# Recognition of a STAS/SEC14 domain-containing protein by a nanobody

The target was a bacterial STAS/SEC14 domain-containing protein, or possibly a single domain of it. Its site was largely helical, with nonpolar side chains set among acidic and basic ones.

Target sequence: MTTVRVETEISFDKLLKAVEQLSQNDLEQLMNQVLALQARHKAPSLPKDESDLMLKISQGLPSETRKRLGKLVARRQEEKLTPEEHQELLRLTDLLEKSDAERMKHISELARIRGVSIEVLMEELGISQCAHA

Starting nanobody: QVQLQESGGGLVQPGGSLRLSCAASGRTDGISTMSWFRQAPGKEREFVAVAFRRSGRTFYADSVQGRFTVSRDDAKNTVYLQMNSLKPEDTAVYYCAIFSRSLFGFWFTYWGQGTQVTVSS

Co-folded model of the target and the binder:
């Protein structure tokens, strides 16, 4: 196997233009990775229980699982699901819902530890959808 | 614009039961979850339970697992919390909440006014 490393400088403006071209699924994946990166950068400077909660909140379903779920949802919309794919969709939906419930629990616990409301915590973590002008 | 109204709170002895209700009104299309949180005196709100609209799945905080049951009546846009084997530490204001699934997880949009549950001997 032969690999060649090529270094290229890219401006922030070019990076933003590239991000604008991402599919919805790729954009969701990018944002999850950014959130996880921020959590890892902050975790060493936090008390252990806060850092553990931060990492758990930033994690989600594995990227392969999320991509597979997206494909099955698209195939369902096209009415192309096989019976086996329908059962897989049900299983992956259960995993997503469990992941969401665990995130709710972790967010509420971190808010209690920090003594802030859940809304304030979500803004601090960058996971609210409120846009600031 | 969603409005949430809780009811069914009250005073009950340890070991007793209560059933809370939360009715959603206003613009309810697109609601995927209805949840319960609680706030004990001097503490911030904590997660209690959630019901997912489409799958019917439910999830509970560890402290209430096996004692509390969340259920829904979709025709009335109402979620219920059946609380059994109540303990003094369950004393709190119980809030209904609705959130939508966002790119990063969930977004809390609407809270009810809360209903008081007091468990004392």
């Amino acid at each position: 196997m032969t690999t060649v490393r090529v270094e290229t400088e890219i401006s922030f403006d070019k990076l933003l233009k590239a991000v604008e071209q991402l599919s919805q699924n790729d954009l969701e994946q990018l944002m999850n990775q950014v959130l996880a990166l921020q959590a890892r950068h902050k975790a060493p400077s936090l008390p252990k229980d806060e850092s553990d909660l931060m990492l758990k909140i930033s994690q989600g379903l594995p990227s392969e699982t999320r991509k597979r779920l997206g494909k099955l949802v698209a195939r369902r919309q096209e009415e192309k699901l096989t019976p086996e794919e329908h059962q897989e969709l049900l299983r992956l939906t259960d995993l997503l819902e469990k992941s969401d419930a665990e995130r709710m629990k972790h967010i509420s616990e971190l808010a209690r530890i920090r003594g802030v409301s859940i809304e304030v915590l979500m803004e601090e973590l960058g996971i609210s959808q409120c846009a600031h002008a | 614009q969603v409005q949430l109204q809780e009811s069914g709170g009250g005073l009950v002895q340890p070991g007793g039961s209560l059933r809370l209700s939360c009715a959603a009104s206003g613009r309810t299309d697109g609601i995927s979850t209805m949840s319960w949180f609680r706030q004990a005196p001097g503490k911030e709100r904590e997660f209690v339970a959630v019901a997912f609209r489409r799958s019917g799945r439910t999830f509970y905080a560890d402290s209430v697992q096996g004692r509390f049951t969340v259920s829904r009546d979709d025709a009335k846009n109402t979620v219920y919390l059946q609380m059994n084997s109540l303990k003094p530490e369950d004393t709190a204001v119980y809030y209904c909440a609705i959130f939508s699934r966002s790119l990063f997880g969930f977004w809390f949009t609407y809270w009810g006014q809360g209903t008081q549950v007091t468990v004392s001997s």

Residues are numbered sequentially along each chain, not by an antibody scheme. Every structure and every statement about binding here comes from computation, not experiment.

In the starting model, the nanobody's CDR2 loop lay along the target from Asp94 to Met104, and CDR3 also reached target Asp100 and Met104. The framework met target residues from Met104 to Glu119. Each variant was compared with its parent, the best design up to that point.

## V50E

The CDR2 mutation V50E weakened the modelled interaction, and the parent was kept. Binder Val50 had rested against target Met104, as had binder Phe47 and Phe99. The variant gave no reliable binding geometry, probably because a carboxylate in this nonpolar cluster would shed water without finding a compensating partner.

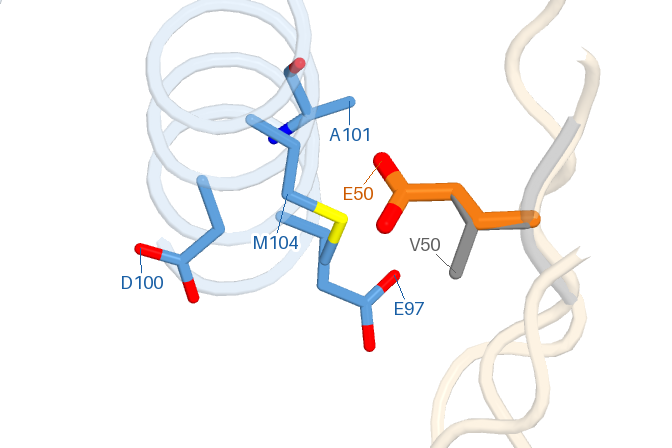
V50E overlaid on the parent's pose, with the old side chain gray, the new one orange, and target Glu97, Asp100, Ala101 and Met104 blue. In every panel, a dashed line is a polar contact in that particular model; only those that persist from model to model count as bonds in the text.

## F52V and F59N

With F52V and F59N together in CDR2, the modelled interaction became weaker, and neither was retained. Binder Phe52 had lain against target Glu97, while binder Phe59 covered target Glu97, Lys98 and Ala101. Aromatic rings can pack against the methylene groups of charged side chains, and the smaller replacements may have lost that coverage. The variant could not be placed with confidence.

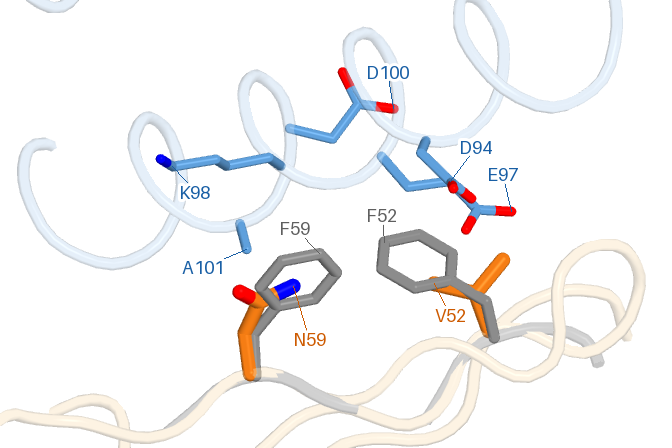
F52V and F59N on the parent's pose, near target Glu97, Lys98 and Ala101.

## F108L

F108L, in CDR3, strengthened the modelled interaction, and this variant became the parent. Binder Phe108 had made no consistent contact, whereas the leucine packed against target Gln129. Elsewhere, binder Phe106 gained contact with target Ile127, and binder Glu44 lost its packing on target Arg112. The smaller side chain may have let CDR3 settle against the target's C-terminal loop.

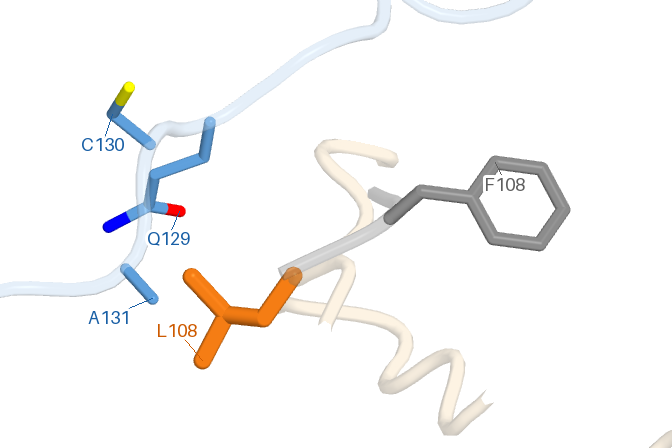
F108L, with the old binder laid onto the new pose, beside target Gln129, Cys130 and Ala131.

## R27Q and F59D

Combining R27Q in CDR1 with F59D in CDR2 made the modelled interaction much weaker, so the parent stood. Binder Arg27 had no stable partner, but binder Phe59 had covered target Lys98 and Ala101. No dependable pose emerged. Exchanging a ring for a negative charge near the helix's acidic residues seemed the likelier cause, although the mutations were not separated.

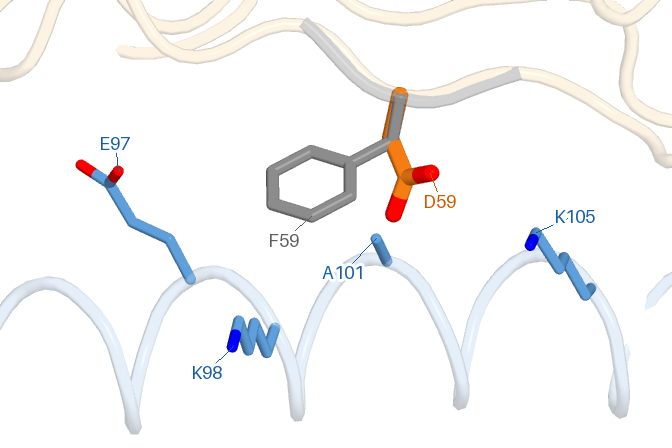
F59D on the parent's pose, with target Glu97, Lys98, Ala101 and Lys105.

## F106S

The modelled interaction weakened greatly with the CDR3 mutation F106S, which was discarded. The binder's phenylalanine had spanned Gly126, Ile127 and Gln129 in the target's loop, and without it the nanobody's placement was uncertain. Serine was presumably too short to cover that surface.

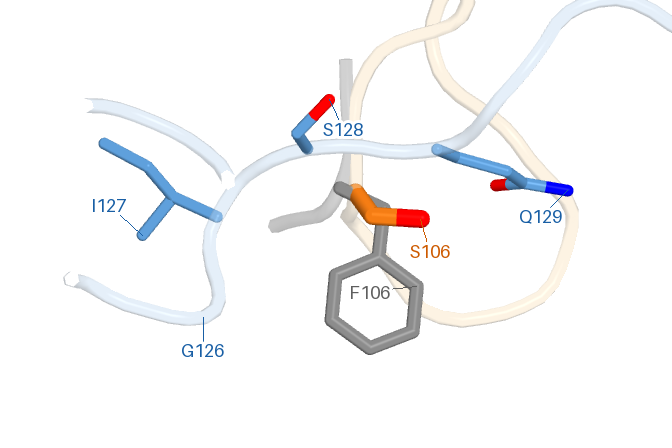
F106S on the parent's pose, beside target Gly126 through Gln129.

## F52Y

F52Y left the modelled interaction far weaker and was not kept. In this parent, binder Phe52 fitted against target Glu97, Asp100 and Ala101. Tyrosine added only a hydroxyl, yet the variant had no well-defined pose. The ring's tip may have sat too snugly to accept an extra polar atom.

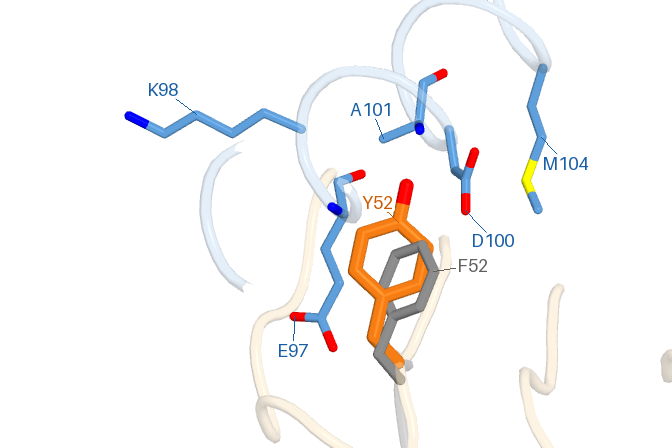
F52Y on the parent's pose, among target Glu97, Asp100, Ala101 and Met104.

## F106R

After F106R, the modelled interaction was about as strong as before, and the parent remained. The binder's arginine kept the packing on target Ile127, packed on target Ser128, and hydrogen-bonded to the target backbone at Gly126 and Ser128. Binder Ser102 also gained a hydrogen bond to target Gln129. Set beside the serine result, this suggested that reach mattered more here than aromatic character.

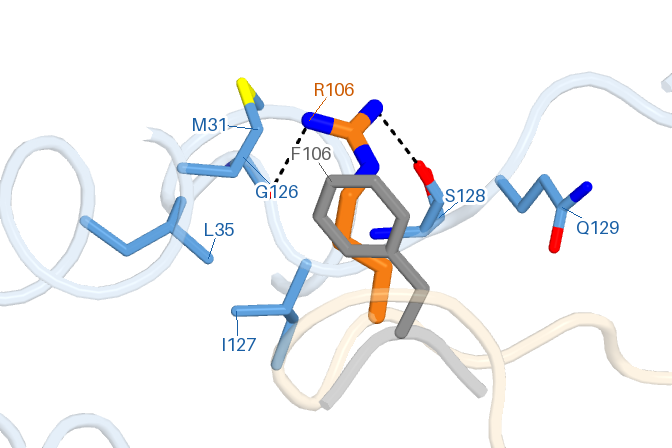
F106R, with the old binder laid onto the new pose, near target Met31, Leu35 and Gly126 through Gln129.

## F52D and F59Y

The pair F52D and F59Y sharply weakened the modelled interaction and was dropped. The binder's two phenylalanines had together covered target Glu97, Lys98, Asp100 and Ala101. No trustworthy pose was obtained, but an aspartate at binder position 52 would plausibly lose packing and repel the target's carboxylates. The share due to F59Y was unknown.

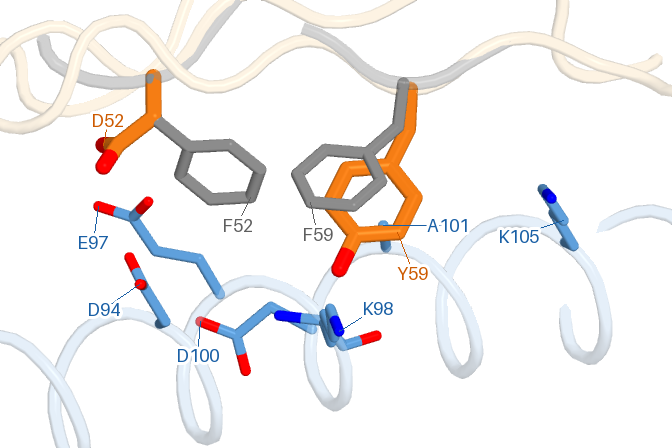
F52D and F59Y on the parent's pose, facing target Glu97, Lys98, Asp100 and Ala101.

## S55D and F106I

S55D in CDR2 and F106I in CDR3 gave a much weaker modelled interaction, leaving the parent in place. Binder Ser55 had hydrogen-bonded to target Glu97, and binder Phe106 had lain along the target's loop. Aspartate would replace a donor with a like charge, while branched isoleucine reaches less far than phenylalanine or arginine. Either might explain why the variant found no settled position.

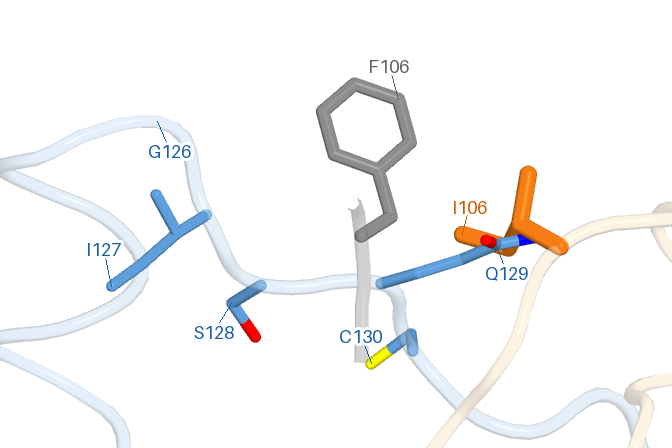
F106I on the parent's pose, alongside target Gly126 through Cys130.

## F52V and W107L

A large weakening of the modelled interaction followed F52V with W107L, and both were set aside. Binder Trp107, in CDR3, had packed against target Asp100, Met104 and Met122 and shared a backbone hydrogen bond with target Ile127. Shrinking it along with binder Phe52 probably removed too much packing, though the variant's geometry was too uncertain to confirm this.

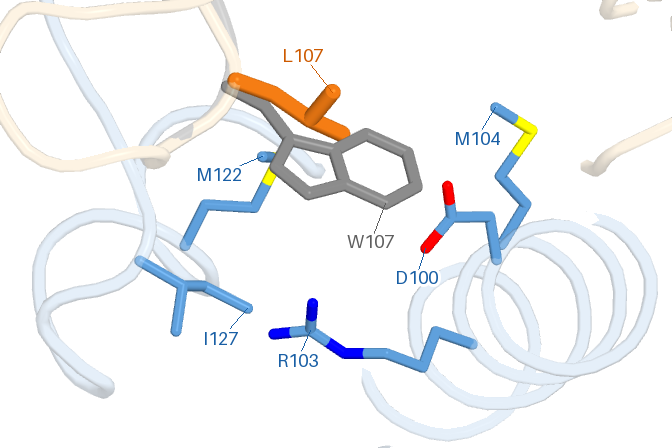
W107L on the parent's pose, among target Asp100, Arg103, Met104, Met122 and Ile127.

## R57Y and S102N

When R57Y in CDR2 accompanied S102N in CDR3, the modelled interaction grew weaker, and the parent was retained. Binder Arg57 had formed a salt bridge with target Asp94, despite lying near target Lys98, while binder Ser102 only grazed target Gln129. The variant lacked a reliable pose, and loss of the ion pair was a reasonable but unproven explanation.

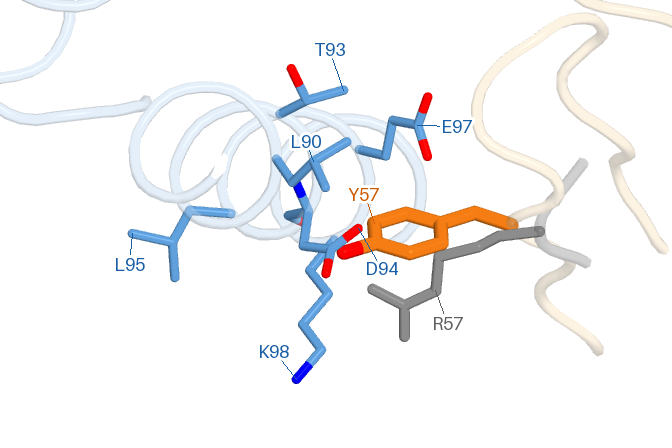
R57Y on the parent's pose, near target Asp94, Glu97 and Lys98.

## S32Y and S100R

S32Y in CDR1 and S100R in CDR3 made the modelled interaction stronger, and both joined F108L in the parent. Neither binder serine had held a steady contact. The new tyrosine packed against target Asp100 and hydrogen-bonded to it, apparently bridging a gap that serine could not, while the arginine found no lasting partner.

Binder Arg54 gained a salt bridge with target Glu97 and left the vicinity of target Arg76, and binder Glu44 again touched target Arg112. With changes so widespread, the gain could not be assigned to the tyrosine alone.

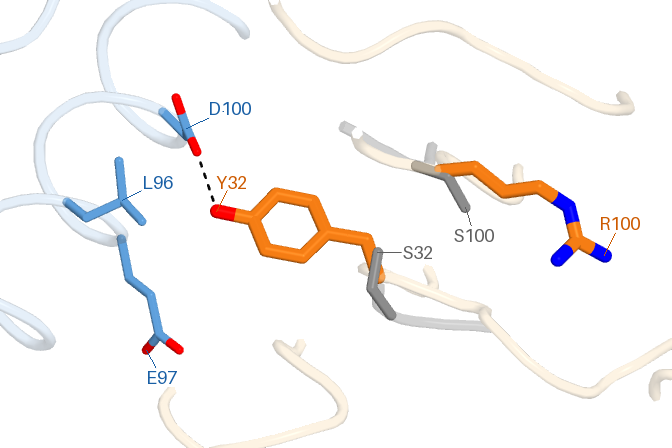
S32Y and S100R, with the old binder laid onto the new pose, and target Leu96, Glu97 and Asp100.

## R54K and W107D

With R54K in CDR2 and W107D in CDR3, the modelled interaction strengthened, and both were carried forward. Binder Lys54 gave up the arginine's contacts with target Thr93 and Glu97. Binder Trp107 had by now been packing only on target Ser128, which suggested that CDR3 had already shifted. Aspartate preserved that contact and added hydrogen bonds to target Ser128 and the backbone of target Gln129, as suits a small acceptor beside a polar loop.

New packing also joined binder Phe59 to target Glu97, binder Leu103 to target Met31, and binder Phe104 to target Leu35. Binder Arg101 moved clear of target Arg103, while binder Phe99 lost target Met122. Neither mutation was tested alone.

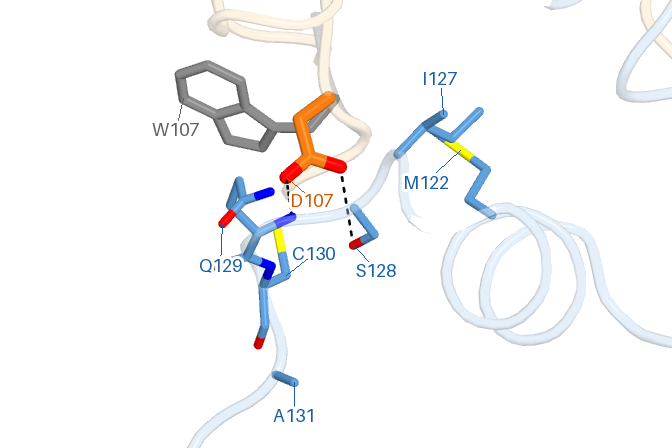
W107D beside target Met122, Ile127, Ser128 and Gln129.

## K54R and S55T

K54R with S55T left the modelled interaction essentially unchanged, so the parent stayed. Binder Thr55 kept the serine's hydrogen bond to target Glu97 and added packing there, consistent with either hydroxyl serving. The restored binder Arg54 lay near the like charge of target Arg76 without recovering its salt bridge.

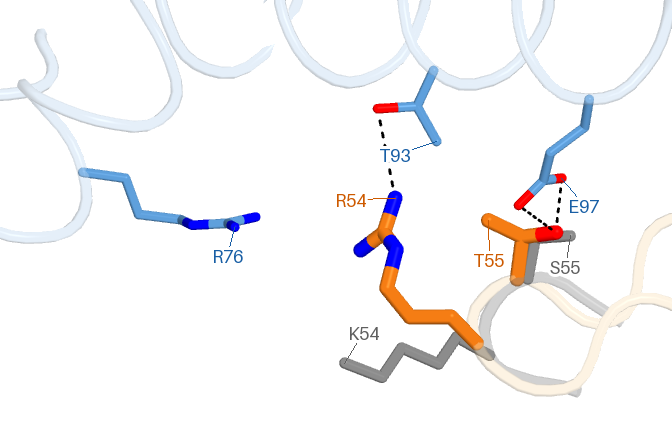
K54R and S55T with target Arg76, Thr93 and Glu97.

## K54R and T109V

Pairing K54R with the CDR3 mutation T109V made no appreciable difference to the modelled interaction, and neither was adopted. Binder Arg54 again approached target Arg76. Binder position 109 had no consistent contact as either threonine or valine, which probably explained its tolerance.

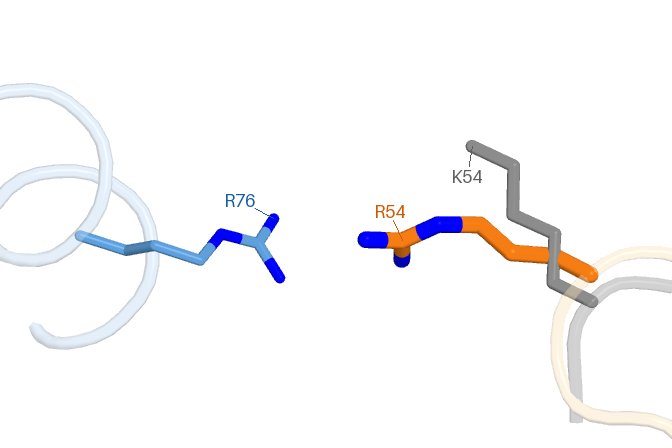
K54R beside target Arg76.

## K54R and R57K

The modelled interaction held level under K54R and R57K, and the parent was kept. Binder Lys57 reproduced the arginine's packing and salt bridge with target Asp94, suggesting that either cation could serve. Binder Arg54 once more sat near target Arg76.

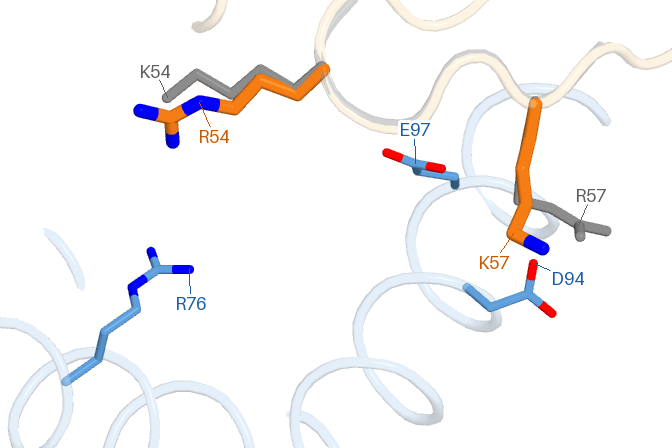
K54R and R57K with target Arg76, Asp94 and Glu97.

## R57K and T109V

R57K plus T109V roughly matched the parent's modelled interaction and did not displace it. Binder Lys57 retained the salt bridge to target Asp94, though not the packing, and binder Val109 found no regular partner. The hydrogen bond from binder Asp107 to target Ser128 disappeared at no evident cost.

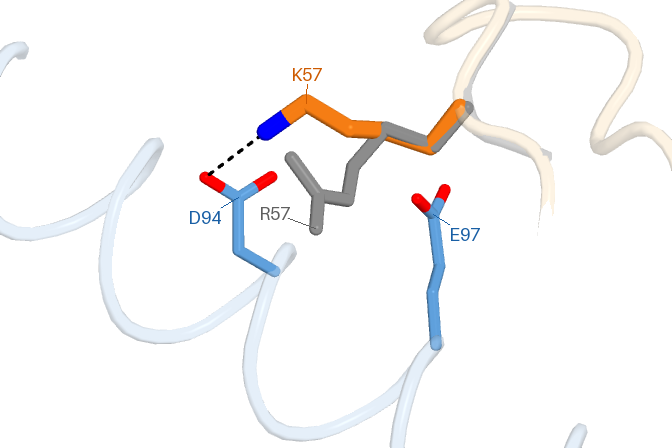
R57K near target Asp94 and Glu97.

## T109V

On its own, T109V made the modelled interaction neither clearly stronger nor weaker, and it was not carried forward. The binder's valine just brushed target His132, where threonine had made no steady contact. Binder Asp107 again lost its hydrogen bond to target Ser128, implying that this bond was dispensable.

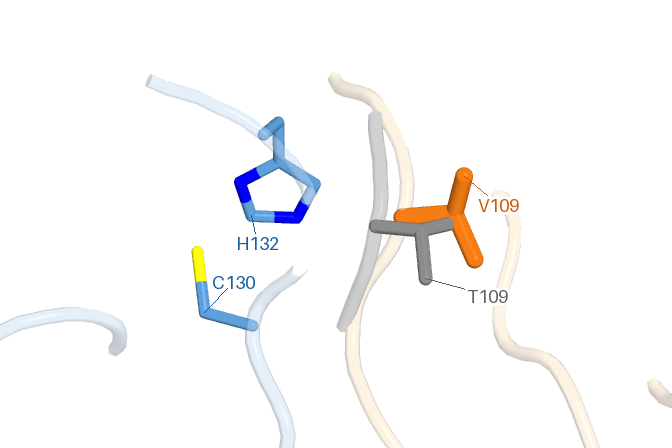
T109V near target Cys130 and His132.

## The resulting design

The best design carried S32Y, R54K, S100R, W107D and F108L. Its modelled interaction was far stronger than that of the starting nanobody, and its interface was predicted with confidence.

Final nanobody: QVQLQESGGGLVQPGGSLRLSCAASGRTDGIYTMSWFRQAPGKEREFVAVAFRKSGRTFYADSVQGRFTVSRDDAKNTVYLQMNSLKPEDTAVYYCAIFRRSLFGFDLTYWGQGTQVTVSS

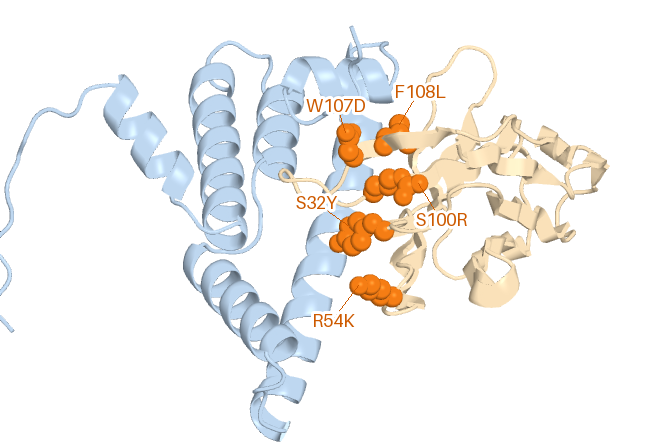
The whole final complex, with the target pale blue, the binder pale orange and the side chains that differ from the start as orange spheres.

## What the target wants from a binder

The predictions favored nonpolar coverage of the target helix from Glu97 to Met104. Binder Phe47, Val50 and Phe99 gathered around target Met104, with binder Phe52 and Phe59 alongside on the helix. Binder Phe106, which had earlier seemed to need a long side chain to reach the target's loop, ended up against target Asp100, Arg103, Met104 and Ile107. Binder Leu103 and Phe104 extended the packing to target Met31 and Leu35, and the unmutated framework residues Phe37 and Trp111 covered target Ile118.

Around this core, the models favored complementary polar groups: a cation at binder position 57 for target Asp94, a hydroxyl at binder position 55 for target Glu97, and binder Tyr32 and Arg101 for target Asp100. In CDR3, leucine was preferred to phenylalanine at 108, and aspartate suited 107 once it faced the target's polar loop. Binder positions 54 and 109 tolerated conservative exchanges.

The binder changes to avoid, by these predictions, were a carboxylate at 50, serine at 106 and even an added hydroxyl at 52. Every variant that replaced Phe59, put an acid at 55 or removed the charge at 57 was also predicted to bind more weakly, although each carried a second mutation.